# A nanobody against a Bacillus tetratricopeptide repeat protein

The starting design is a 122-residue nanobody that lies across a mostly helical surface of its target, a tetratricopeptide repeat protein from Bacillus. It touches that surface with all three CDR loops and part of its framework.

Target sequence: MKDEYMTPITYYIRAERQFPGISVSIEKAEFQFKMAEVYYHMKMTIVSMYFAERAYNIYKKYELYSVRLIQCHFVIAGNYDDLENHEKALPHLNQALRGA

Starting nanobody: EVQLQASGGGFVQPGGSLRLSCAASGAISSESVMGWFRQAPGKEREFVSAIRSGRGVTHYYADSVKGRFTISRDNSKNTVYLQMNSLRAEDTATYYCAWLNSGEGFNLRRYWGQGTQVTVSS

Predicted starting complex, target first:
Amino acid sequence: MKDEYMTPITYYIRAERQFPGISVSIEKAEFQFKMAEVYYHMKMTIVSMYFAERAYNIYKKYELYSVRLIQCHFVIAGNYDDLENHEKALPHLNQALRGA
Amino acid sequence: EVQLQASGGGFVQPGGSLRLSCAASGAISSESVMGWFRQAPGKEREFVSAIRSGRGVTHYYADSVKGRFTISRDNSKNTVYLQMNSLRAEDTATYYCAWLNSGEGFNLRRYWGQGTQVTVSS
Repeated sequence: MKDEYMTPITYYIRAERQFPGISVSIEKAEFQFKMAEVYYHMKMTIVSMYFAERAYNIYKKYELYSVRLIQCHFVIAGNYDDLENHEKALPHLNQALRGA
Repeated sequence: EVQLQASGGGFVQPGGSLRLSCAASGAISSESVMGWFRQAPGKEREFVSAIRSGRGVTHYYADSVKGRFTISRDNSKNTVYLQMNSLRAEDTATYYCAWLNSGEGFNLRRYWGQGTQVTVSS
């Protein structure tokens, strides 16, 4: 069974119709997630985790983009692994495998 | 498209051992997670163990199985193993493997195998 997801632009359009002004917050979250990704690949784990957690909090607040929540969990788990904190990584890895 | 084949379940007495296998066919990304979940009748599916590969290799275990179960991966066969020792009645469940591939931009694809039954008589 494959997971379903929606593109960011689709969420943007639907969210704005239901919650006017929400699109600015989603744009901020998309930027923060992109920064989390960039710093993850640069092995700048603390900075990557900072951005991933902030993006996660925005996506979670609006509950409209479950794929991004899963992706944030995956990134956060990887950053905790780099810090050799597998206990903190595990809940995030579990969420990524199970789904948000 | 990844397809997963789980095997190795069976009937075993308490204190016995079993080894589960999850073989993957298809395209495998450089960063991936393979995990095992289990579900007993009437209970929610619960996490058992996982192995993350990519920037390094990390092994994960639920508290209930630490010290008894060991997860490993054979990259040449694209197969993940779960060695289950000191089995208890509480370990009785259908075991499911899951594989999470990370594509470009962390575009994650998750796949589930069919379950394999583990029964520990008490």

Residues are numbered sequentially along each chain, without an antibody numbering scheme. CDR1 and CDR2 reach the target's Y40, and CDR2 also meets the acidic D81 and D82. CDR3 drapes over the target's I70, Q71 and F74, while the framework rests against its L90, L93 and L97.

Every structure and every change in binding described here comes from computation, not from experiment. Each candidate is built from the running best and compared with it.

## CDR3 and the loops around the target's Y40

The first candidate changes F to L at position 106 in CDR3, and is expected to enhance affinity. Like the phenylalanine before it, the leucine nestles against the target's F33, E37, Y40, F74 and V75, with a backbone hydrogen bond to Q71. A smaller, more flexible hydrophobic side chain may fit more comfortably, though the unchanged contacts cannot confirm that. This becomes the running best.

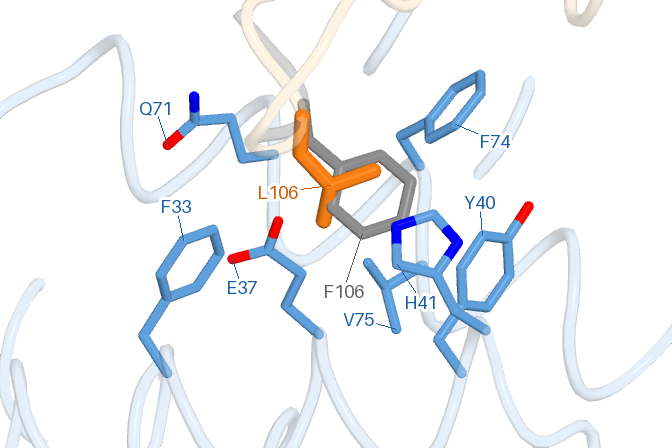
F to L at position 106 near the target's F33, Y40 and F74, with the old side chain gray, the new one orange and target residues blue. In every panel, a dashed line is a polar contact in that particular model; only those that persist from model to model count as bonds in the text.

Next come R to K at position 55 in CDR2 and R to Y at position 110 in CDR3, a pair expected to reduce affinity sharply. The nanobody's R55 lies against the target's Y40 and K43, hydrogen bonds to the Y40 backbone and forms a salt bridge with D82. Lysine keeps the charge but holds none of these contacts. At 110, tyrosine trades a hydrogen bond to the target's L97 backbone for packing on I70 and G99. Either loss could matter.

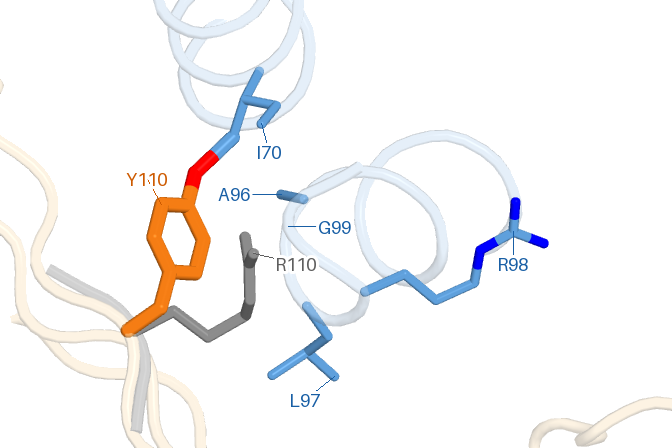
R to Y at position 110, with the target's I70, L97 and G99.

Changing E to M at position 31 in CDR1 and L to Y at position 100 in CDR3 is also expected to reduce affinity greatly. No reliable binding arrangement emerges, so only the old contacts offer clues. Methionine cannot readily replace the hydrogen bond from E31 to the target's Y40, and tyrosine may be too bulky where L100 meets the target's F74 and A96.

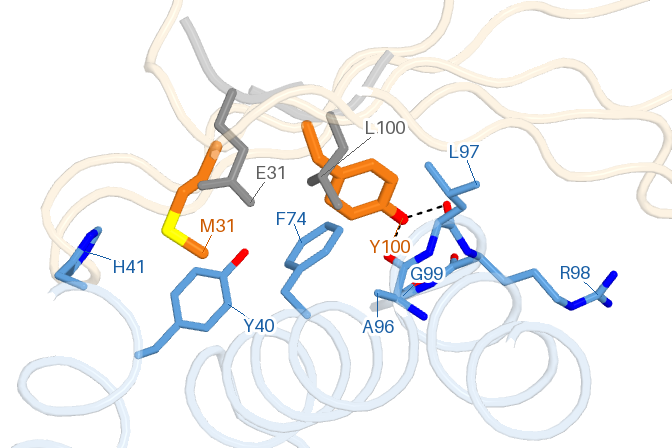
L to Y at position 100 and E to M at position 31, near the target's Y40, F74 and A96.

With R to S at position 52 in CDR2 and G to P at position 105 in CDR3, a large reduction in affinity is expected. Again the model cannot place the nanobody with confidence. Serine is probably too short to reproduce R52's hydrogen bond to the target's Y40 and salt bridge with D81. Proline stiffens the loop and lacks a backbone NH, which may disrupt G105's backbone hydrogen bond to the target's E37.

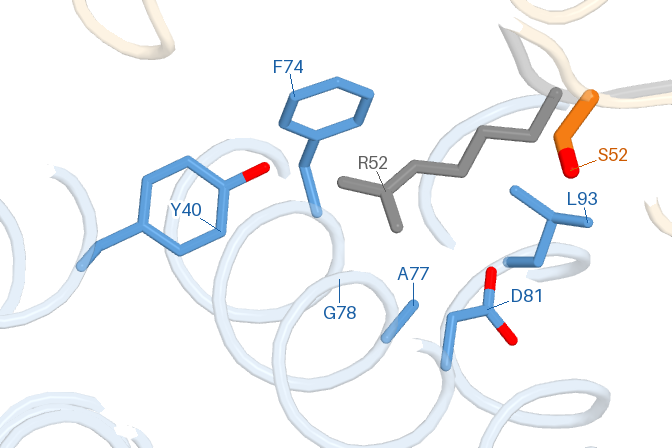
R to S at position 52, with the target's Y40, F74 and D81.

## Around the target's F74 and C-terminal end

A candidate combining S to A at position 102 with R to T at position 110, both in CDR3, is expected to enhance affinity. Alanine keeps serine's contact with the target's F74 while offering the ring a less polar neighbor. Threonine retains the hydrogen bond to the target's L97 backbone, and adds packing and a backbone-to-backbone hydrogen bond with its A100.

The nanobody's L100 also gains the target's L97 and A100, although L106 slips off Y40 and V75. Closer packing at the end of the target chain may explain the gain, but the credit cannot be divided. Both mutations join the running best.

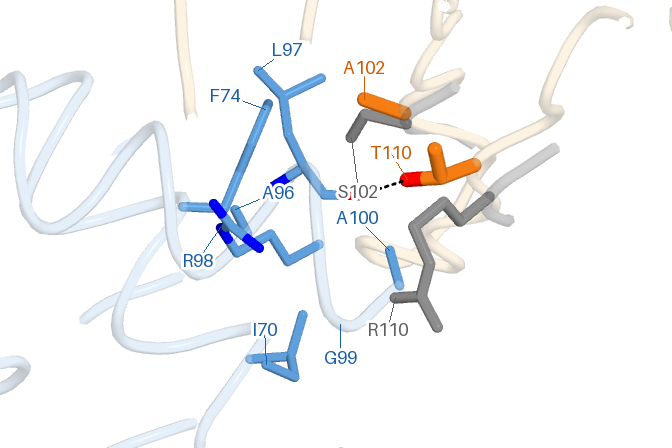
R to T at position 110 and S to A at position 102, near the target's F74, L97 and A100.

R to G at position 55, together with A to G at position 102, is expected to reduce affinity substantially. G55 merely grazes the target's K43, giving up Y40 and the D82 salt bridge, and G102 hardly reaches F74. Two new glycines probably also make the loops costlier to hold in place.

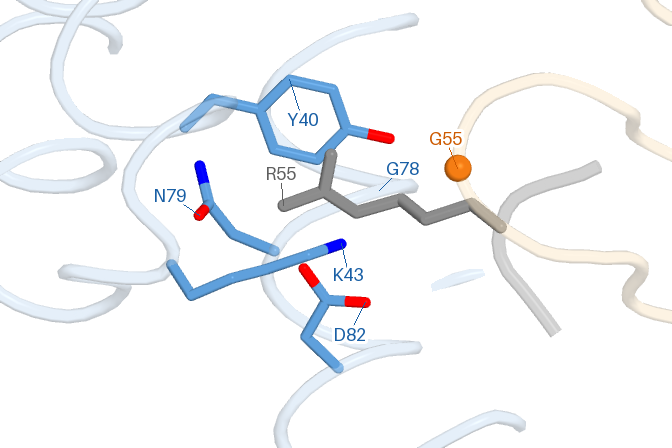
R to G at position 55, with the target's Y40, K43 and D82.

The next candidate carries R to L at position 52 and N to R at position 107 in CDR3, and is expected to reduce affinity. Leucine packs against the target's F74, D81 and L93 but cannot make arginine's hydrogen bond to Y40, and the nanobody's E31 loses its own bond to that tyrosine. Neither residue at 107 has a lasting target contact, so the visible damage centers on position 52.

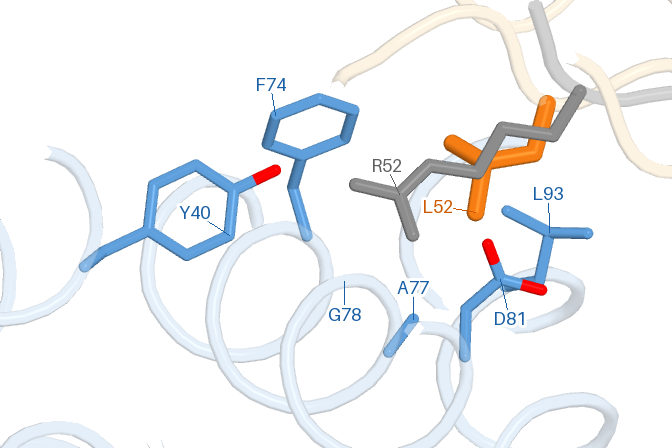
R to L at position 52, among the target's Y40, F74, D81 and L93.

## The edge of CDR2 and the length of CDR3

On its own, T to G at position 58 in CDR2 is expected to leave affinity about the same. Threonine rests on the target's D81 and H86, whereas glycine only brushes H86. The nanobody's Y60 picks up contact with that histidine, perhaps compensating. The running best keeps its threonine.

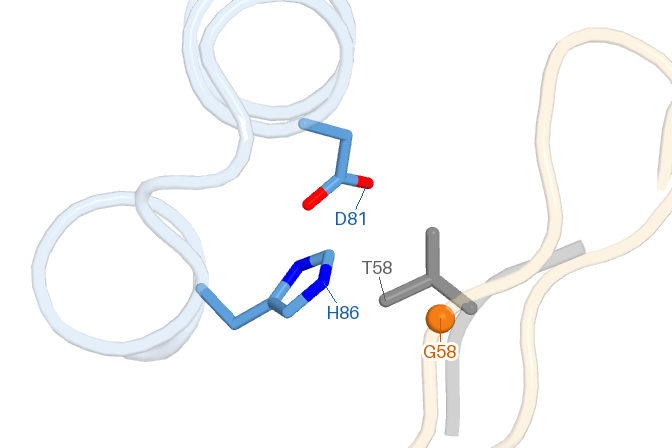
T to G at position 58, beside the target's D81 and H86.

Affinity is expected to fall with A to G at position 98 and L to I at position 108, at either end of CDR3. Isoleucine keeps leucine's contacts with the target's I70, Q71 and F74, and glycine gives up only a faint touch on L97. However, the nanobody's T110 loses its hydrogen bond and packing with that same leucine, suggesting that the pair unsettles the base of the loop.

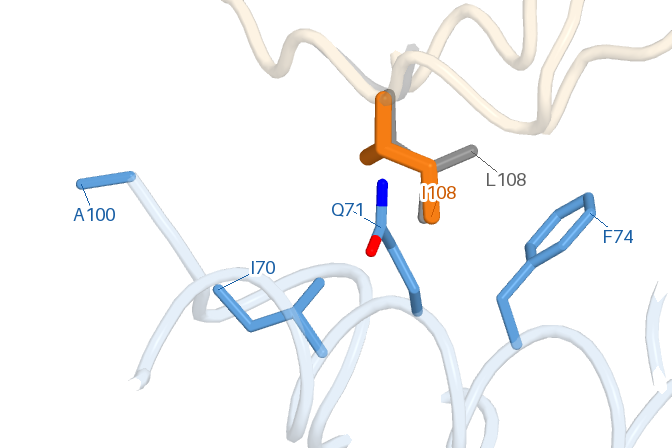
L to I at position 108, with the target's I70, Q71 and F74.

T to S at position 58 plus L to V at position 106 is expected to reduce affinity by a wide margin. Serine gains a hydrogen bond to the target's D81, but valine leaves the site formed by F33, E37, Q71 and F74 and only skims V67. The nanobody's L100 and L108 come off the target's F74 too. Valine, shorter and branched next to the backbone, may be unable to anchor CDR3.

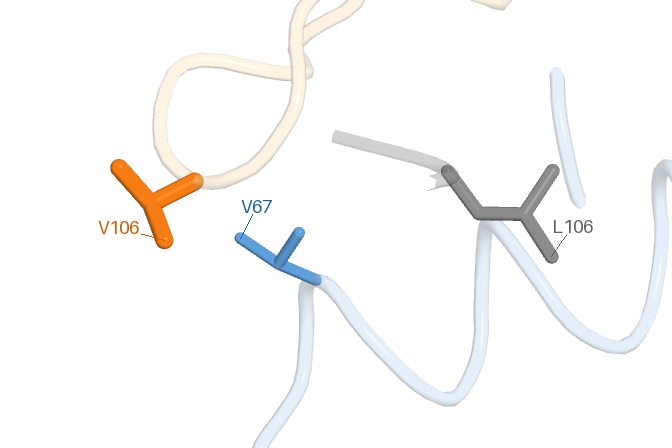
L to V at position 106 near the target's V67, with the old binder laid onto the new pose.

Pairing G to H at position 105 with T to I at position 110 is expected to reduce affinity. Histidine hydrogen bonds to the target's E37, which glycine was only grazing. Isoleucine, lacking threonine's hydroxyl, sits loosely near the target's A96, L97 and G99, and the hydrogen bonds to L97 and A100 disappear. That loss plausibly outweighs the new bond.

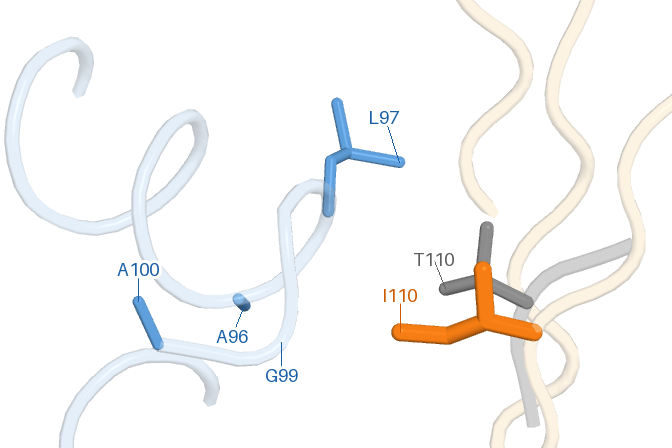
T to I at position 110, with the target's A96, L97, G99 and A100.

## The aromatic patch and its neighbors

E to D at position 31 with R to Y at position 55 is expected to reduce affinity. The shorter aspartate still touches the target's F74 but no longer bonds to Y40. The new tyrosine packs against Y40 and hydrogen bonds to it, yet an uncharged ring cannot replace the salt bridge with the target's D82.

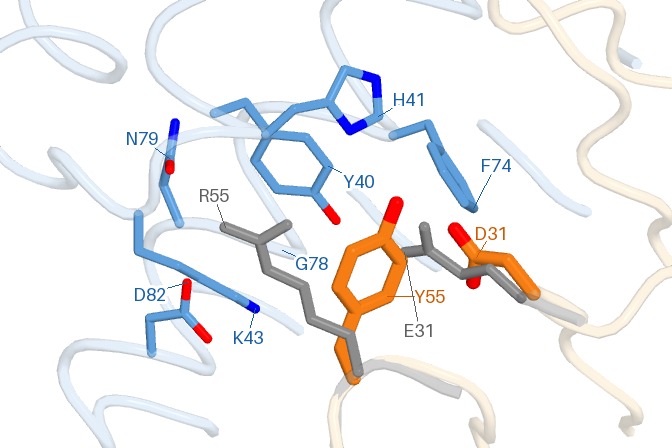
R to Y at position 55 and E to D at position 31, near the target's Y40, F74 and D82.

When E to Q at position 31 accompanies R to Y at position 55, the expected reduction in affinity is large. Glutamine has glutamate's length without its charge, and makes only glancing contact with the target's Y40 and F74. Here Y55 finds no stable partner, so neither position secures the target's Y40.

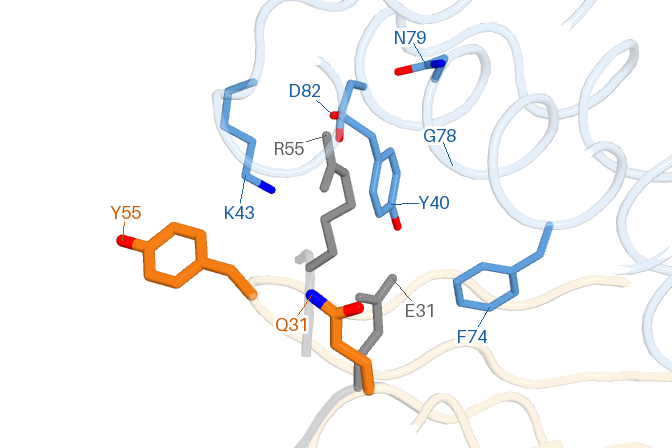
R to Y at position 55 and E to Q at position 31, with the target's Y40, K43 and F74.

Another candidate changes A to R at position 50 in CDR2 and L to A at position 108, and is expected to reduce affinity severely. Its placement on the target is uncertain. A long, charged arginine seems ill suited to a spot where alanine just reaches the target's hydrophobic L93 and L97. Trimming L108 would also remove much of the side chain that covers the target's I70, Q71 and F74.

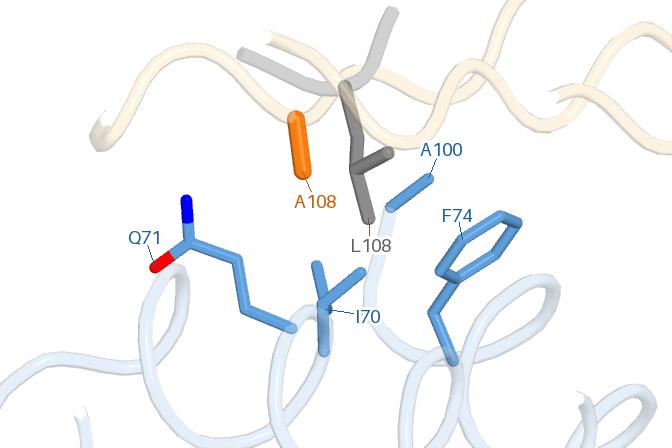
L to A at position 108, beside the target's I70, Q71 and F74.

For E to Y at position 31 with R to Y at position 55, affinity is expected to stay roughly level. The nanobody shifts on the target. Y31 keeps contact with the target's F74, while Y55 leaves D82 to pack among E37, Y40, F74 and V75, hydrogen bonding to E37 and Y40. The framework, meanwhile, lets go of the target's N94 and R98.

New aromatic packing appears to offset the lost contacts, and the fate of Y55 evidently depends on its partner at 31. The running best is unchanged.

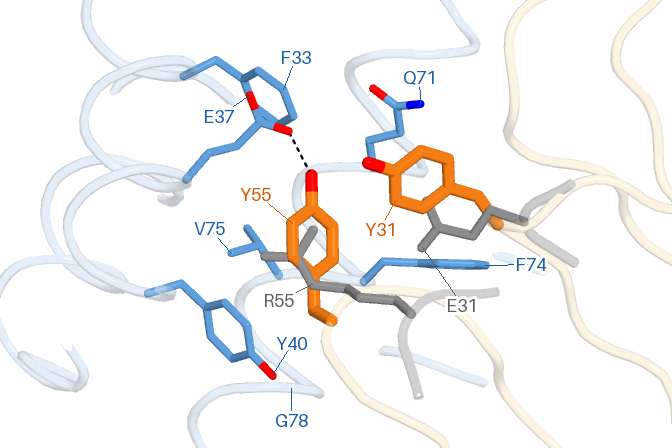
R to Y at position 55 and E to Y at position 31 near the target's E37, Y40 and F74, with the old binder laid onto the new pose.

R to H at position 52 and R to N at position 55 together are expected to reduce affinity steeply. The model settles on no convincing complex. Both arginines were hydrogen bonding to the target's Y40, and their shorter, largely neutral replacements probably complement the acidic D81 and D82 poorly.

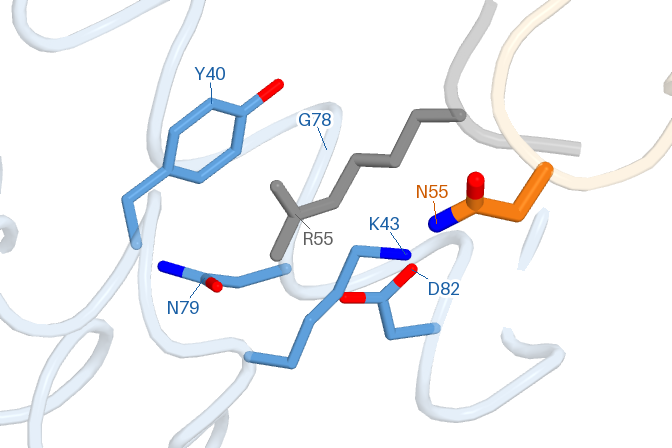
R to N at position 55 near the target's Y40, K43 and D82, with the variant laid onto the earlier design's pose.

## In and beside the contact loops

M to G at position 34 in CDR1, combined with N to R at position 107, is expected to enhance affinity. Position 34 has no persistent target contact before or after, R107 only brushes the target's Q71, and the nanobody's L100 loses the target's A100. The contacts do not explain this gain. Both mutations are carried into the running best.

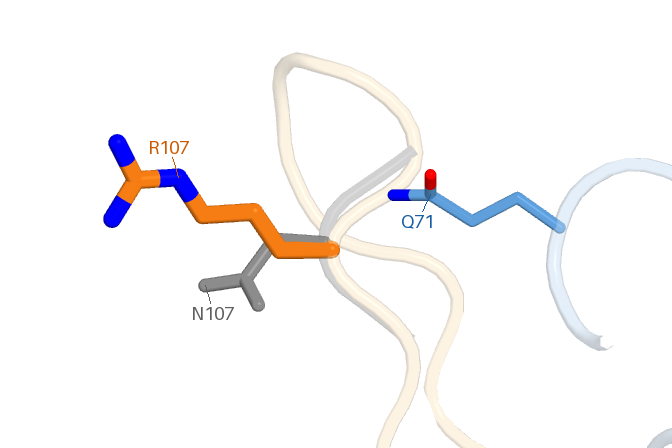
N to R at position 107, next to the target's Q71.

A major reduction in affinity is expected from G to R at position 105 with L to I at position 106. Neither new residue stays on the target, so L106's packing on the target's E37, Y40 and F74 and its backbone bond to Q71 vanish. Isoleucine branches next to the backbone as valine does, which may be the trouble, though replacing the flexible glycine could equally distort the loop.

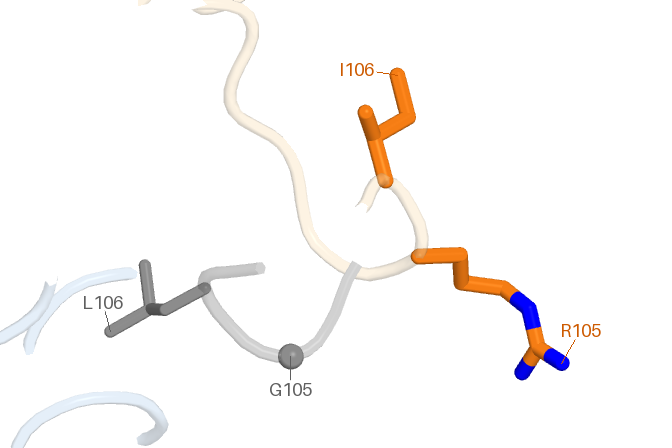
L to I at position 106 and G to R at position 105, with the old binder laid onto the new pose and no target residue close enough to draw.

R to L at position 52, this time alone, is expected to reduce affinity. Leucine touches the target's F74 and D81 but forfeits the Y40 hydrogen bond and D81 salt bridge, and the nanobody's E31 again loses its bond to Y40. Even with a new hydrogen bond from T58 to the target's D81, hydrophobic packing seems a poor substitute for arginine's polar network.

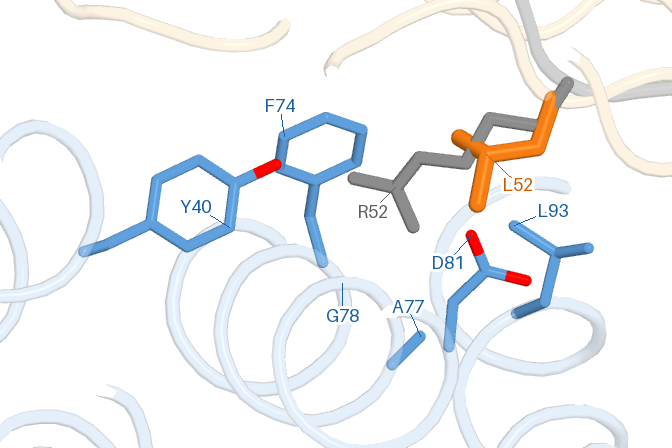
R to L at position 52, with the target's Y40, F74 and D81.

## What the target wants from a binder

The best design overall carries five mutations: M to G at position 34, S to A at 102, F to L at 106, N to R at 107 and R to T at 110. Its interface is modelled with confidence, and its predicted affinity is far better than that of the starting design.

Final nanobody: EVQLQASGGGFVQPGGSLRLSCAASGAISSESVGGWFRQAPGKEREFVSAIRSGRGVTHYYADSVKGRFTISRDNSKNTVYLQMNSLRAEDTATYYCAWLNAGEGLRLRTYWGQGTQVTVSS

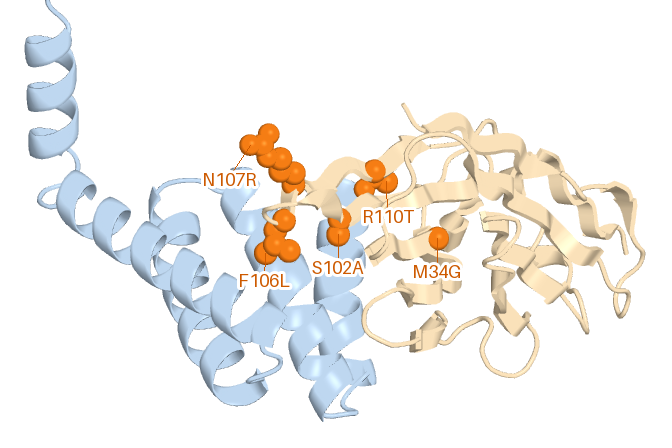
The whole final complex, with the target pale blue, the binder pale orange and side chains that differ from the start as orange spheres.

The predictions favor long, charged side chains around the target's Y40, D81 and D82. The nanobody's E31, R52 and R55 all hydrogen bond to Y40, and the arginines pair with the aspartates. Tyrosines at both 31 and 55 offer a comparable alternative in a shifted pose.

Around the target's F74, they favor modest hydrophobic residues: leucines at binder positions 100, 106 and 108, and alanine at 102. Small, polar T110 fastens the target's L97 and A100. The nanobody's V33, F37, F47 and Y60 cover the target's L90, L93 and L97 throughout, though they were never varied, while the side chain at 58 appears dispensable.

The predictions argue against shortening the CDR2 arginines, placing valine or isoleucine at 106, and putting large hydrophobic residues at 110. Most of those warnings rest on paired mutations, so the firmest single lessons are a preference for leucine over phenylalanine at 106 and for arginine over leucine at 52.